Target, glycine cleavage system protein H from Bacilli: MRKLANYLWVEQNGDEFTFIMTPELQDDIGTVGYVEFITKEGDQVEENQAILNLEASKTVLELQAPLAGTITAINKATEDAPEQLNSEKADESWVYKMTNVDQDAYDKLPEA

Starting binder, a nanobody (VHH): EVQLVESGGGLVQAGGSLRLSCVASGITELSRIMAWYRQPPGNERDWVATILSKPPNYADSVKGRFTVSRDNAKNTLYLQMNSLEPEDTATYYCWDVKREIWGQGTLVTVSS

Structure prediction before any mutation:
Amino acid sequence: MRKLANYLWVEQNGDEFTFIMTPELQDDIGTVGYVEFITKEGDQVEENQAILNLEASKTVLELQAPLAGTITAINKATEDAPEQLNSEKADESWVYKMTNVDQDAYDKLPEA
Amino acid sequence: EVQLVESGGGLVQAGGSLRLSCVASGITELSRIMAWYRQPPGNERDWVATILSKPPNYADSVKGRFTVSRDNAKNTLYLQMNSLEPEDTATYYCWDVKREIWGQGTLVTVSS
């Protein structure tokens, strides 16, 4: 089941939540040319805390966490190959993963 | 025809405040991602702020002094500018990211 939060897809697998670029976000911002993660594995983040900065052909955008939790992975390869965030393949366009997410908060998110 | 019209610019002394508005017409709602840019005299257009969700993200040069907000019922984007400095002198533009539409601009002049 995919949920939608802050213009990203959110998928749960056990206790881990993966945040993925949506086609809508990709279309709105255009080609991503620069990615800089502000967070790293192990960081505790609050709701609305900044995760990464990106620069795309149509805008500069800071992606923020829609849910609080602990970062378990960032897609570090996108700092060297930012265009992965424009991919149709989720294994390329995923952005970050978290654990320790409030299940009730996730359950209240709209389905994608 | 979709149009963005900025207003609220003018002459203000250093340390003063101004509130800019950007009103959209020809559409039923603002795009999800909206931005403010500014163009200092004789210079290129610089990014000021982007809003997708709260909080908005800001350029370092304006962080803590400028606040972006939006009123979707009025199709209006706002820029509250406090503690203005002469370096803030520029024509300010709103930008509809998805539609790729610039407003006409509003001039802000900050005197010392």

Residues are numbered sequentially along each chain, not by an antibody scheme. The site on the target comprised loop residues Asn6, Tyr7, Asn48 and Lys58, helical residues Leu25 and Asp27 to Ile29, and strand residues Thr59 to Glu62 and Gln64. The nanobody's CDR1 met target Tyr7, its CDR2 lay along the strand residues, and its CDR3 reached target Asp28, Lys58 and Thr59.

All structures and outcomes here were computed by a prediction model, not measured, and real binding may differ. Each variant was compared with the parent, the best design up to that point.

## Variant 1: Lys54→Thr

In the Lys54→Thr variant, the predicted interaction with the target was essentially preserved. This CDR2 lysine only grazed target Asn48 and Gln64, as did threonine. With so little contact, the lysine's length and charge apparently mattered little. The parent kept Lys54.

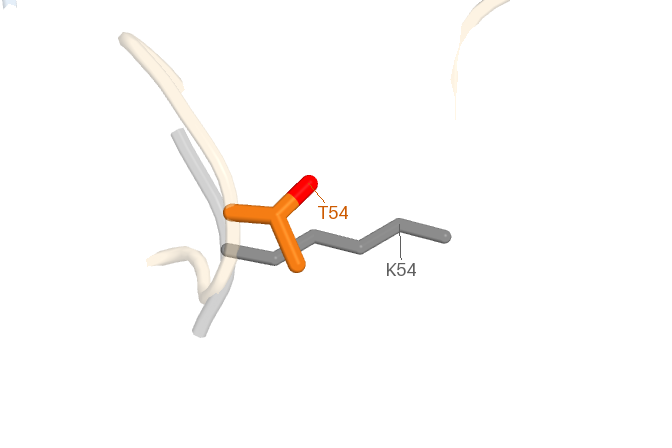
Lys54→Thr, with the old side chain gray and the new one orange; target residues, blue in the close-ups, are too distant to appear here. Throughout, dashed lines are the polar contacts of just the one model drawn; the text follows the consensus of the predictions, so the two can differ.

## Variant 2: Lys98→Tyr

Scoring Lys98→Tyr suggested poorer predicted binding. In CDR3, Lys98 lay against target Asp28 and formed a salt bridge with it. Tyrosine kept the contact but, being neutral, could not pair charges. Binder Arg32 took up a bridge to Asp28, apparently without compensating, while binder Ile33 left target Tyr7. The edit was dropped.

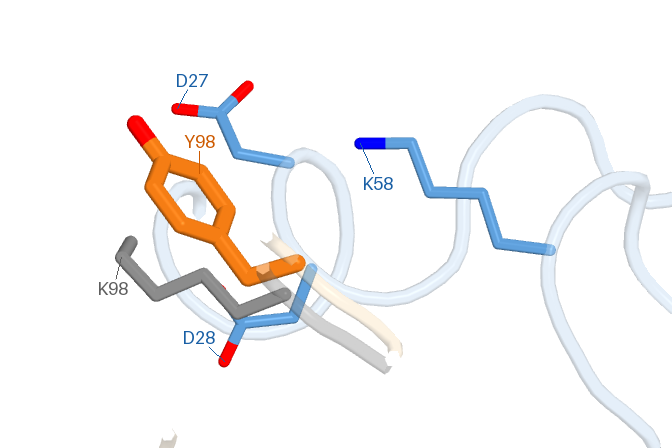
Lys98→Tyr beside target Asp27, Asp28 and Lys58.

## Variant 3: Ile33→Arg

With Ile33→Arg applied, binding was expected to be greatly reduced. Ile33 of CDR1 had rested against the ring of target Tyr7. The variant could not be placed reliably on the target, so its contacts were unknown. A long, charged side chain probably suited this largely nonpolar patch poorly, and Ile33 stayed.

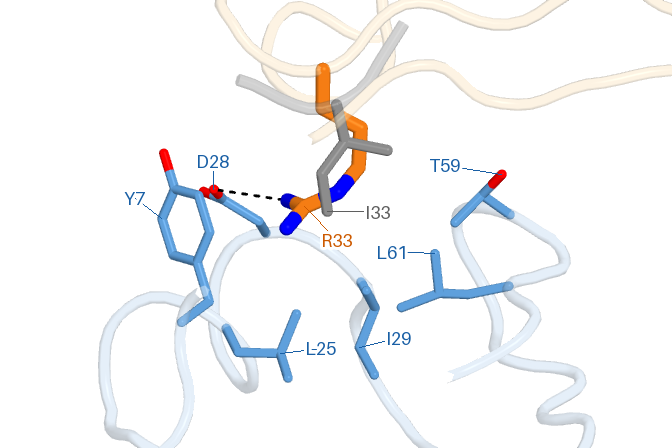
Ile33→Arg with target Tyr7, Leu25, Asp28, Ile29, Thr59 and Leu61.

## Variant 4: Pro55→Leu

In the Pro55→Leu variant, the modelled interaction was strengthened. Leucine retained this CDR2 proline's contacts with target Asn48 and Gln64, while the backbone hydrogen bond to Gln64 passed to neighboring binder Pro56. Removing the proline ring may have let the loop settle more favorably while still offering a nonpolar surface. This variant became the parent.

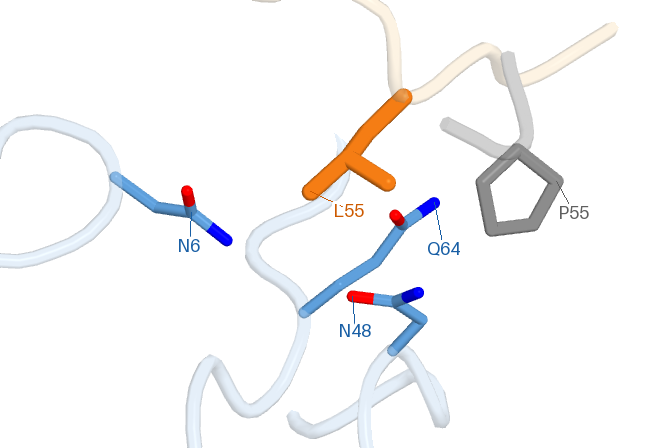
Pro55→Leu near target Asn6, Asn48 and Gln64.

## Variant 5: Val97→Ser

Scoring Val97→Ser pointed to weaker predicted binding. In CDR3, valine nestled against target Lys58 and Thr59. Serine exchanged that packing for hydrogen bonds to the backbone of target Asp28 and Lys58, and binder Leu55 lost touch with target Asn48 and Gln64. Polar groups must shed water to bond at an interface, so the new bonds may not have repaid the lost packing. Val97 remained.

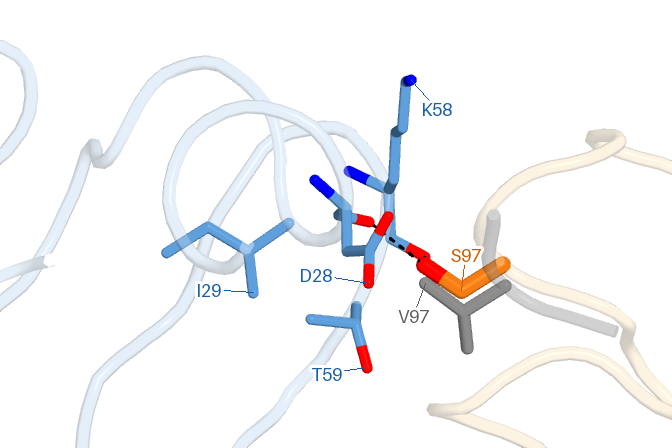
Val97→Ser among target Asp28, Ile29, Lys58 and Thr59.

## Variant 6: Thr50→Arg

With Thr50→Arg applied, predicted binding fell sharply. Thr50 of CDR2 hydrogen-bonded to the backbone of target Val60. Arginine kept that bond, leaned on Val60 and added a bond to target Thr59. However, binder Trp47 lost its packing against Val60, and the salt bridge from binder Glu100 to target Lys58 broke. The bulkier residue seemed to displace its neighbors, and it was not adopted.

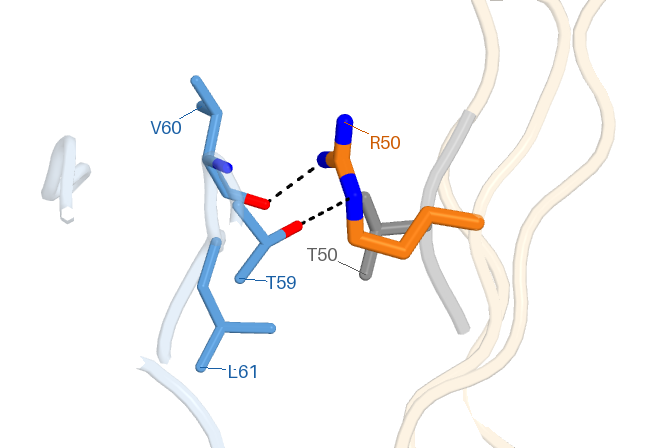
Thr50→Arg beside target Thr59, Val60 and Leu61.

## Variant 7: Ile33→Met

In the Ile33→Met variant, the computed interaction was greatly weakened. Methionine still touched target Tyr7 and also reached Ile29, but CDR2 contacts shifted, with binder Leu52 leaving target Leu61 and binder Leu55 leaving target Gln64. Taken with the arginine result, this suggested that position 33 needed isoleucine's compact, branched shape, and that being nonpolar was not enough. The parent was unchanged.

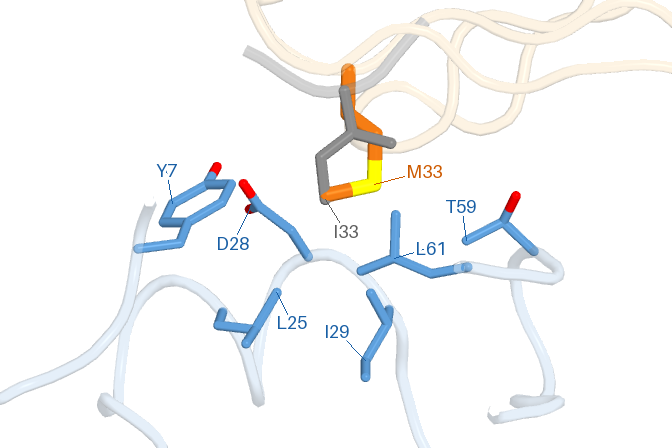
Ile33→Met with target Tyr7, Leu25, Asp28, Ile29, Thr59 and Leu61.

## Variant 8: Val97→Ile

Scoring Val97→Ile suggested much poorer predicted binding. Isoleucine kept valine's contacts with target Lys58 and Thr59 and extended to Asp28 and Ile29. The contacts alone did not explain the decline, although the extra carbon may have crowded a space that valine already filled. Valine was retained.

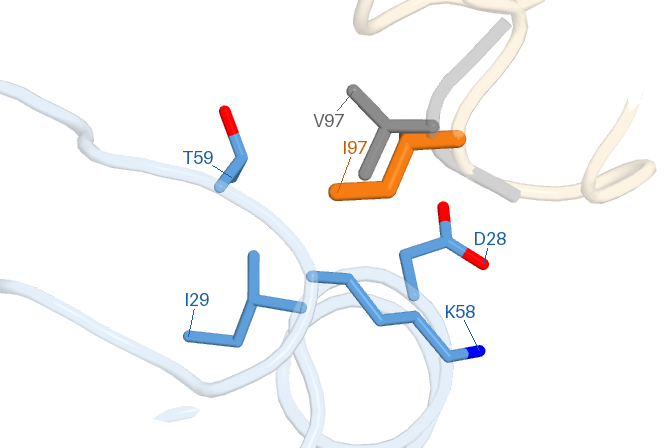
Val97→Ile among target Asp28, Ile29, Lys58 and Thr59.

## Variant 9: Lys98→Leu

With Lys98→Leu applied, binding was predicted to be far weaker. The model found no dependable arrangement for the complex. Like tyrosine, leucine lacked the charge needed for the salt bridge to target Asp28, though that did not explain why it fared so much worse. Lys98 stayed.

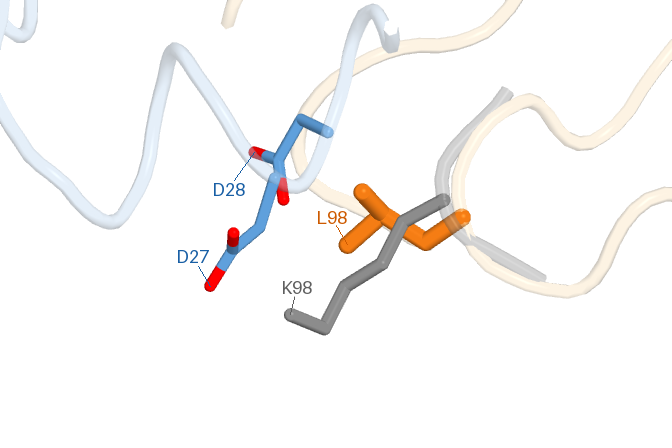
Lys98→Leu near target Asp27 and Asp28.

## Variant 10: Asn57→Trp

In the Asn57→Trp variant, the predicted interaction was severely weakened. Asn57 of CDR2 lay against target Glu62. Tryptophan covered Leu61 as well, but binder Leu55 came away from target Asn48 and Gln64. The large ring probably held the loop off the strand, and the edit was discarded.

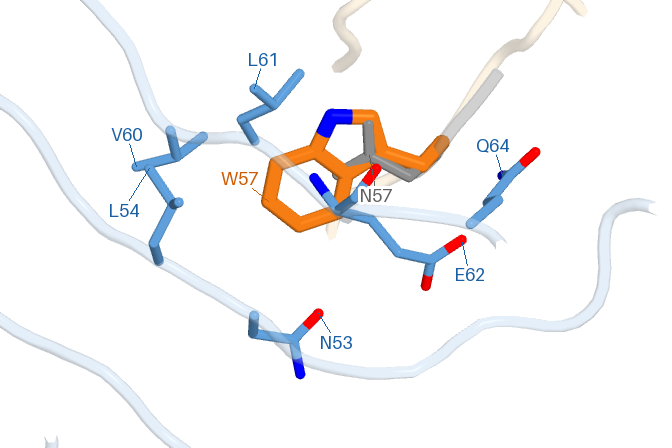
Asn57→Trp with target residues including Val60, Leu61, Glu62 and Gln64.

## Variant 11: Asn57→Ser

Scoring Asn57→Ser suggested better predicted binding. Serine touched both target Leu61 and Glu62 and hydrogen-bonded to the Glu62 backbone. In the binder's framework, Trp47 gained a backbone bond to target Val60 and Lys63 formed a salt bridge with target Glu62. Binder Thr50 replaced Leu52 against target Leu61. In contrast to tryptophan, a small polar residue seemed to let the nanobody sit closer to the strand. This became the parent, carrying Leu55 and Ser57.

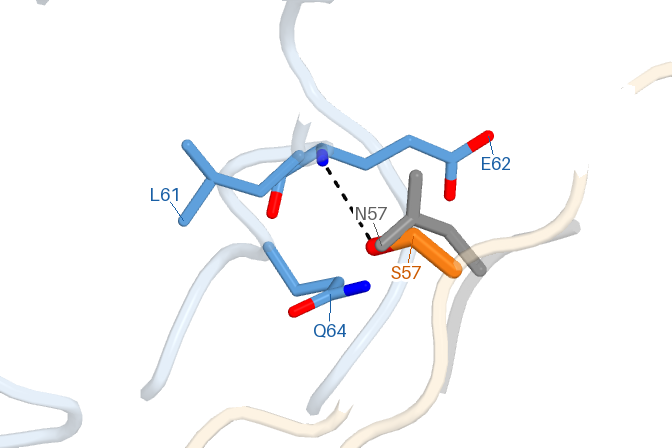
Asn57→Ser beside target Leu61, Glu62 and Gln64.

## Variant 12: Ser53→Asp

With Ser53→Asp applied, predicted binding was enhanced. Ser53 of CDR2 had hydrogen-bonded to target Asn6 in the starting design, but it made no consistent target contact in the current parent, and neither did aspartate. Direct contacts therefore did not account for the gain; an effect on loop shape was one possibility. Asp53 joined Leu55 and Ser57 in the new parent.

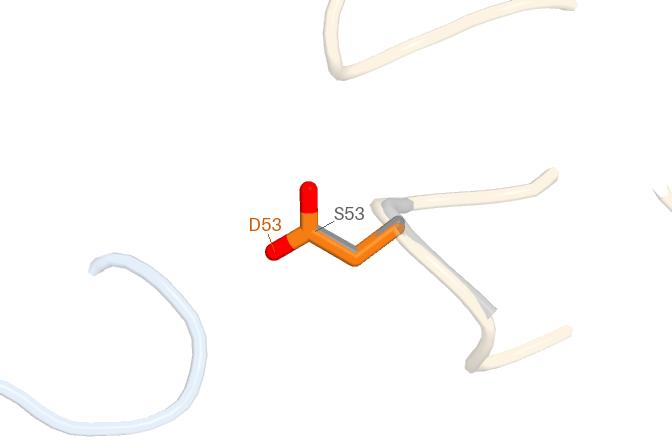
Ser53→Asp, with no target residue near enough to be shown.

## Variant 13: Val97→Gln

In the Val97→Gln variant, the modelled interaction was greatly weakened. Glutamine still met target Lys58 and bonded to the backbone of target Asp28, but gave up the packing against Thr59. Binder Thr50 also lost a hydrogen bond to Thr59, and binder Ile33 moved from target Tyr7 toward Asp28 and Thr59. As with serine, a backbone bond seemed a poor substitute for valine's fit. The edit was dropped.

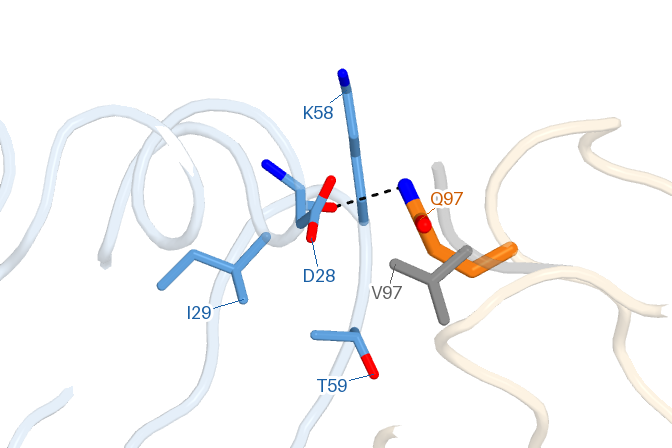
Val97→Gln among target Asp28, Ile29, Lys58 and Thr59.

## Variant 14: Pro56→Leu

Scoring Pro56→Leu indicated far poorer predicted binding. The backbone hydrogen bond from this CDR2 position to target Gln64 survived. Elsewhere, binder Ile33, Thr50 and Leu55 lost contact with target Tyr7, Leu61 and Asn48, respectively, although other contacts formed. Proline's rigid ring probably held the loop in a useful shape, even though the same exchange had been favorable at position 55. Pro56 was kept.

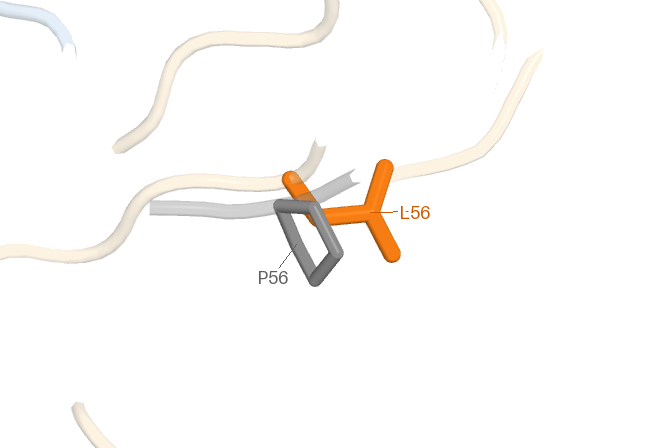
Pro56→Leu, with no target residue close enough to be drawn.

## Variant 15: Arg32→Leu

With Arg32→Leu applied, binding was expected to be reduced. Both residues at this CDR1 position lay against target Tyr7, so the contacts offered no clear explanation. Arginine's positive charge may have been useful beside an aromatic ring and the acidic helix nearby. The parent retained Arg32.

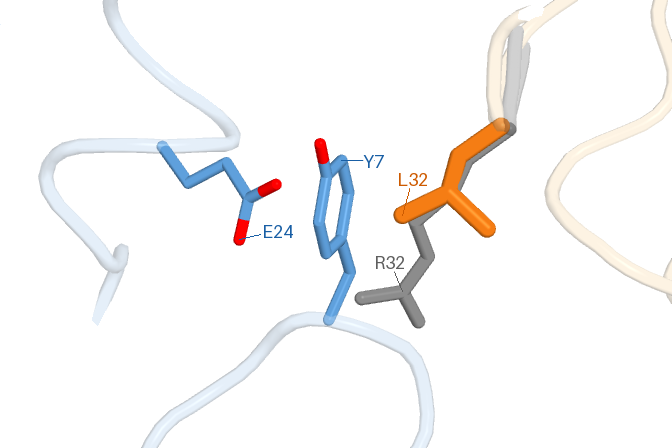
Arg32→Leu near target Tyr7 and Glu24.

## Variant 16: Val97→Gly

In the Val97→Gly variant, the predicted interaction was much weaker. Without a side chain, the position lost target Thr59 and scarcely reached Lys58. Binder Arg32 gained salt bridges to target Glu24 and Asp28, but binder Ile33, Thr50 and Leu55 all lost packing contacts. With smaller, larger and polar replacements all disfavored, valine appeared to match this space closely, and it stayed.

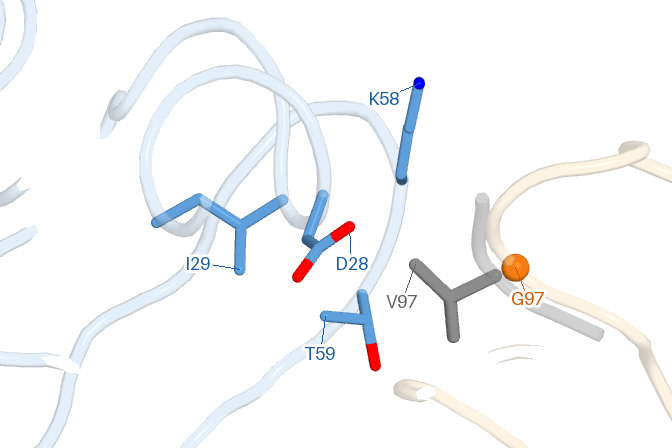
Val97→Gly among target Asp28, Ile29, Lys58 and Thr59.

## Variant 17: Lys98→Val

Scoring Lys98→Val suggested poorer predicted binding. In this parent, Lys98 formed salt bridges with both target Asp27 and Asp28. Valine touched Asp28 but made neither bridge. Together with tyrosine and leucine, it implied that contact without positive charge was insufficient here. The edit was not carried forward.

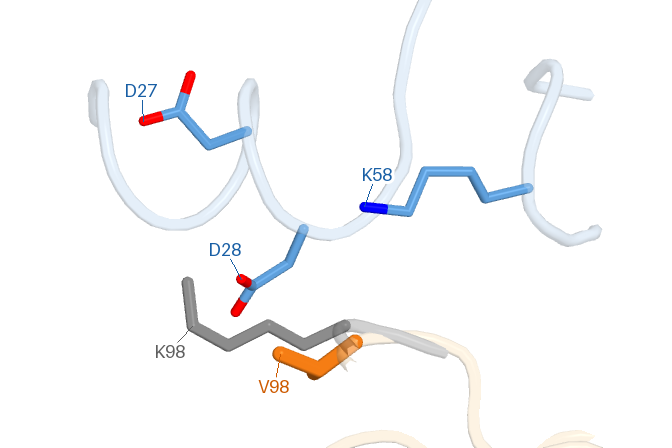
Lys98→Val beside target Asp27, Asp28 and Lys58.

## What the predictions favored

The best design was Ser53→Asp/Pro55→Leu/Asn57→Ser, with all of its edits in CDR2. Its interface was modelled with confidence, and its predicted binding was far better than that of the starting nanobody.

Final sequence: EVQLVESGGGLVQAGGSLRLSCVASGITELSRIMAWYRQPPGNERDWVATILDKLPSYADSVKGRFTVSRDNAKNTLYLQMNSLEPEDTATYYCWDVKREIWGQGTLVTVSS

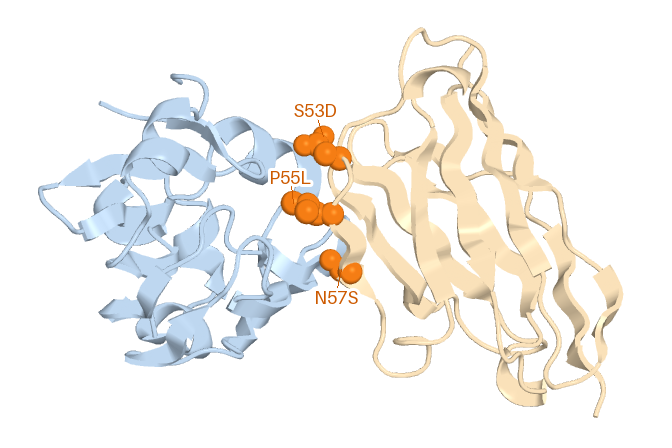
The final complex, with the target pale blue, the binder pale orange and the side chains that differ from the start shown as orange spheres.

Along the target's Thr59 to Glu62 strand, the predictions favored small polar residues able to bond to the backbone, namely binder Thr50 and Ser57, supported by framework Trp47 and Lys63. Beside them, they favored binder Leu55 against target Asn6 and Asn48, a rigid Pro56 by target Gln64, and Asp53 for reasons the contacts left unclear.

Target Tyr7 was best met by binder Arg32 and a compact, branched Ile33, with Leu52 alongside. The target's Asp27 and Asp28 called for a positive charge, supplied by Lys98. Target Lys58 and Thr59 suited a nonpolar side chain of valine's size at binder position 97. Binder Trp95 bonded to the backbone of that lysine and Glu100 paired with its charge, though neither was varied.

The predictions argued against bulky residues at binder positions 50 and 57, long flexible ones at 33, neutral replacements at 32 and 98, loss of Pro56, and any change of size or polarity at 97. Extra contacts alone were a poor guide, because they often came at the expense of the fit elsewhere.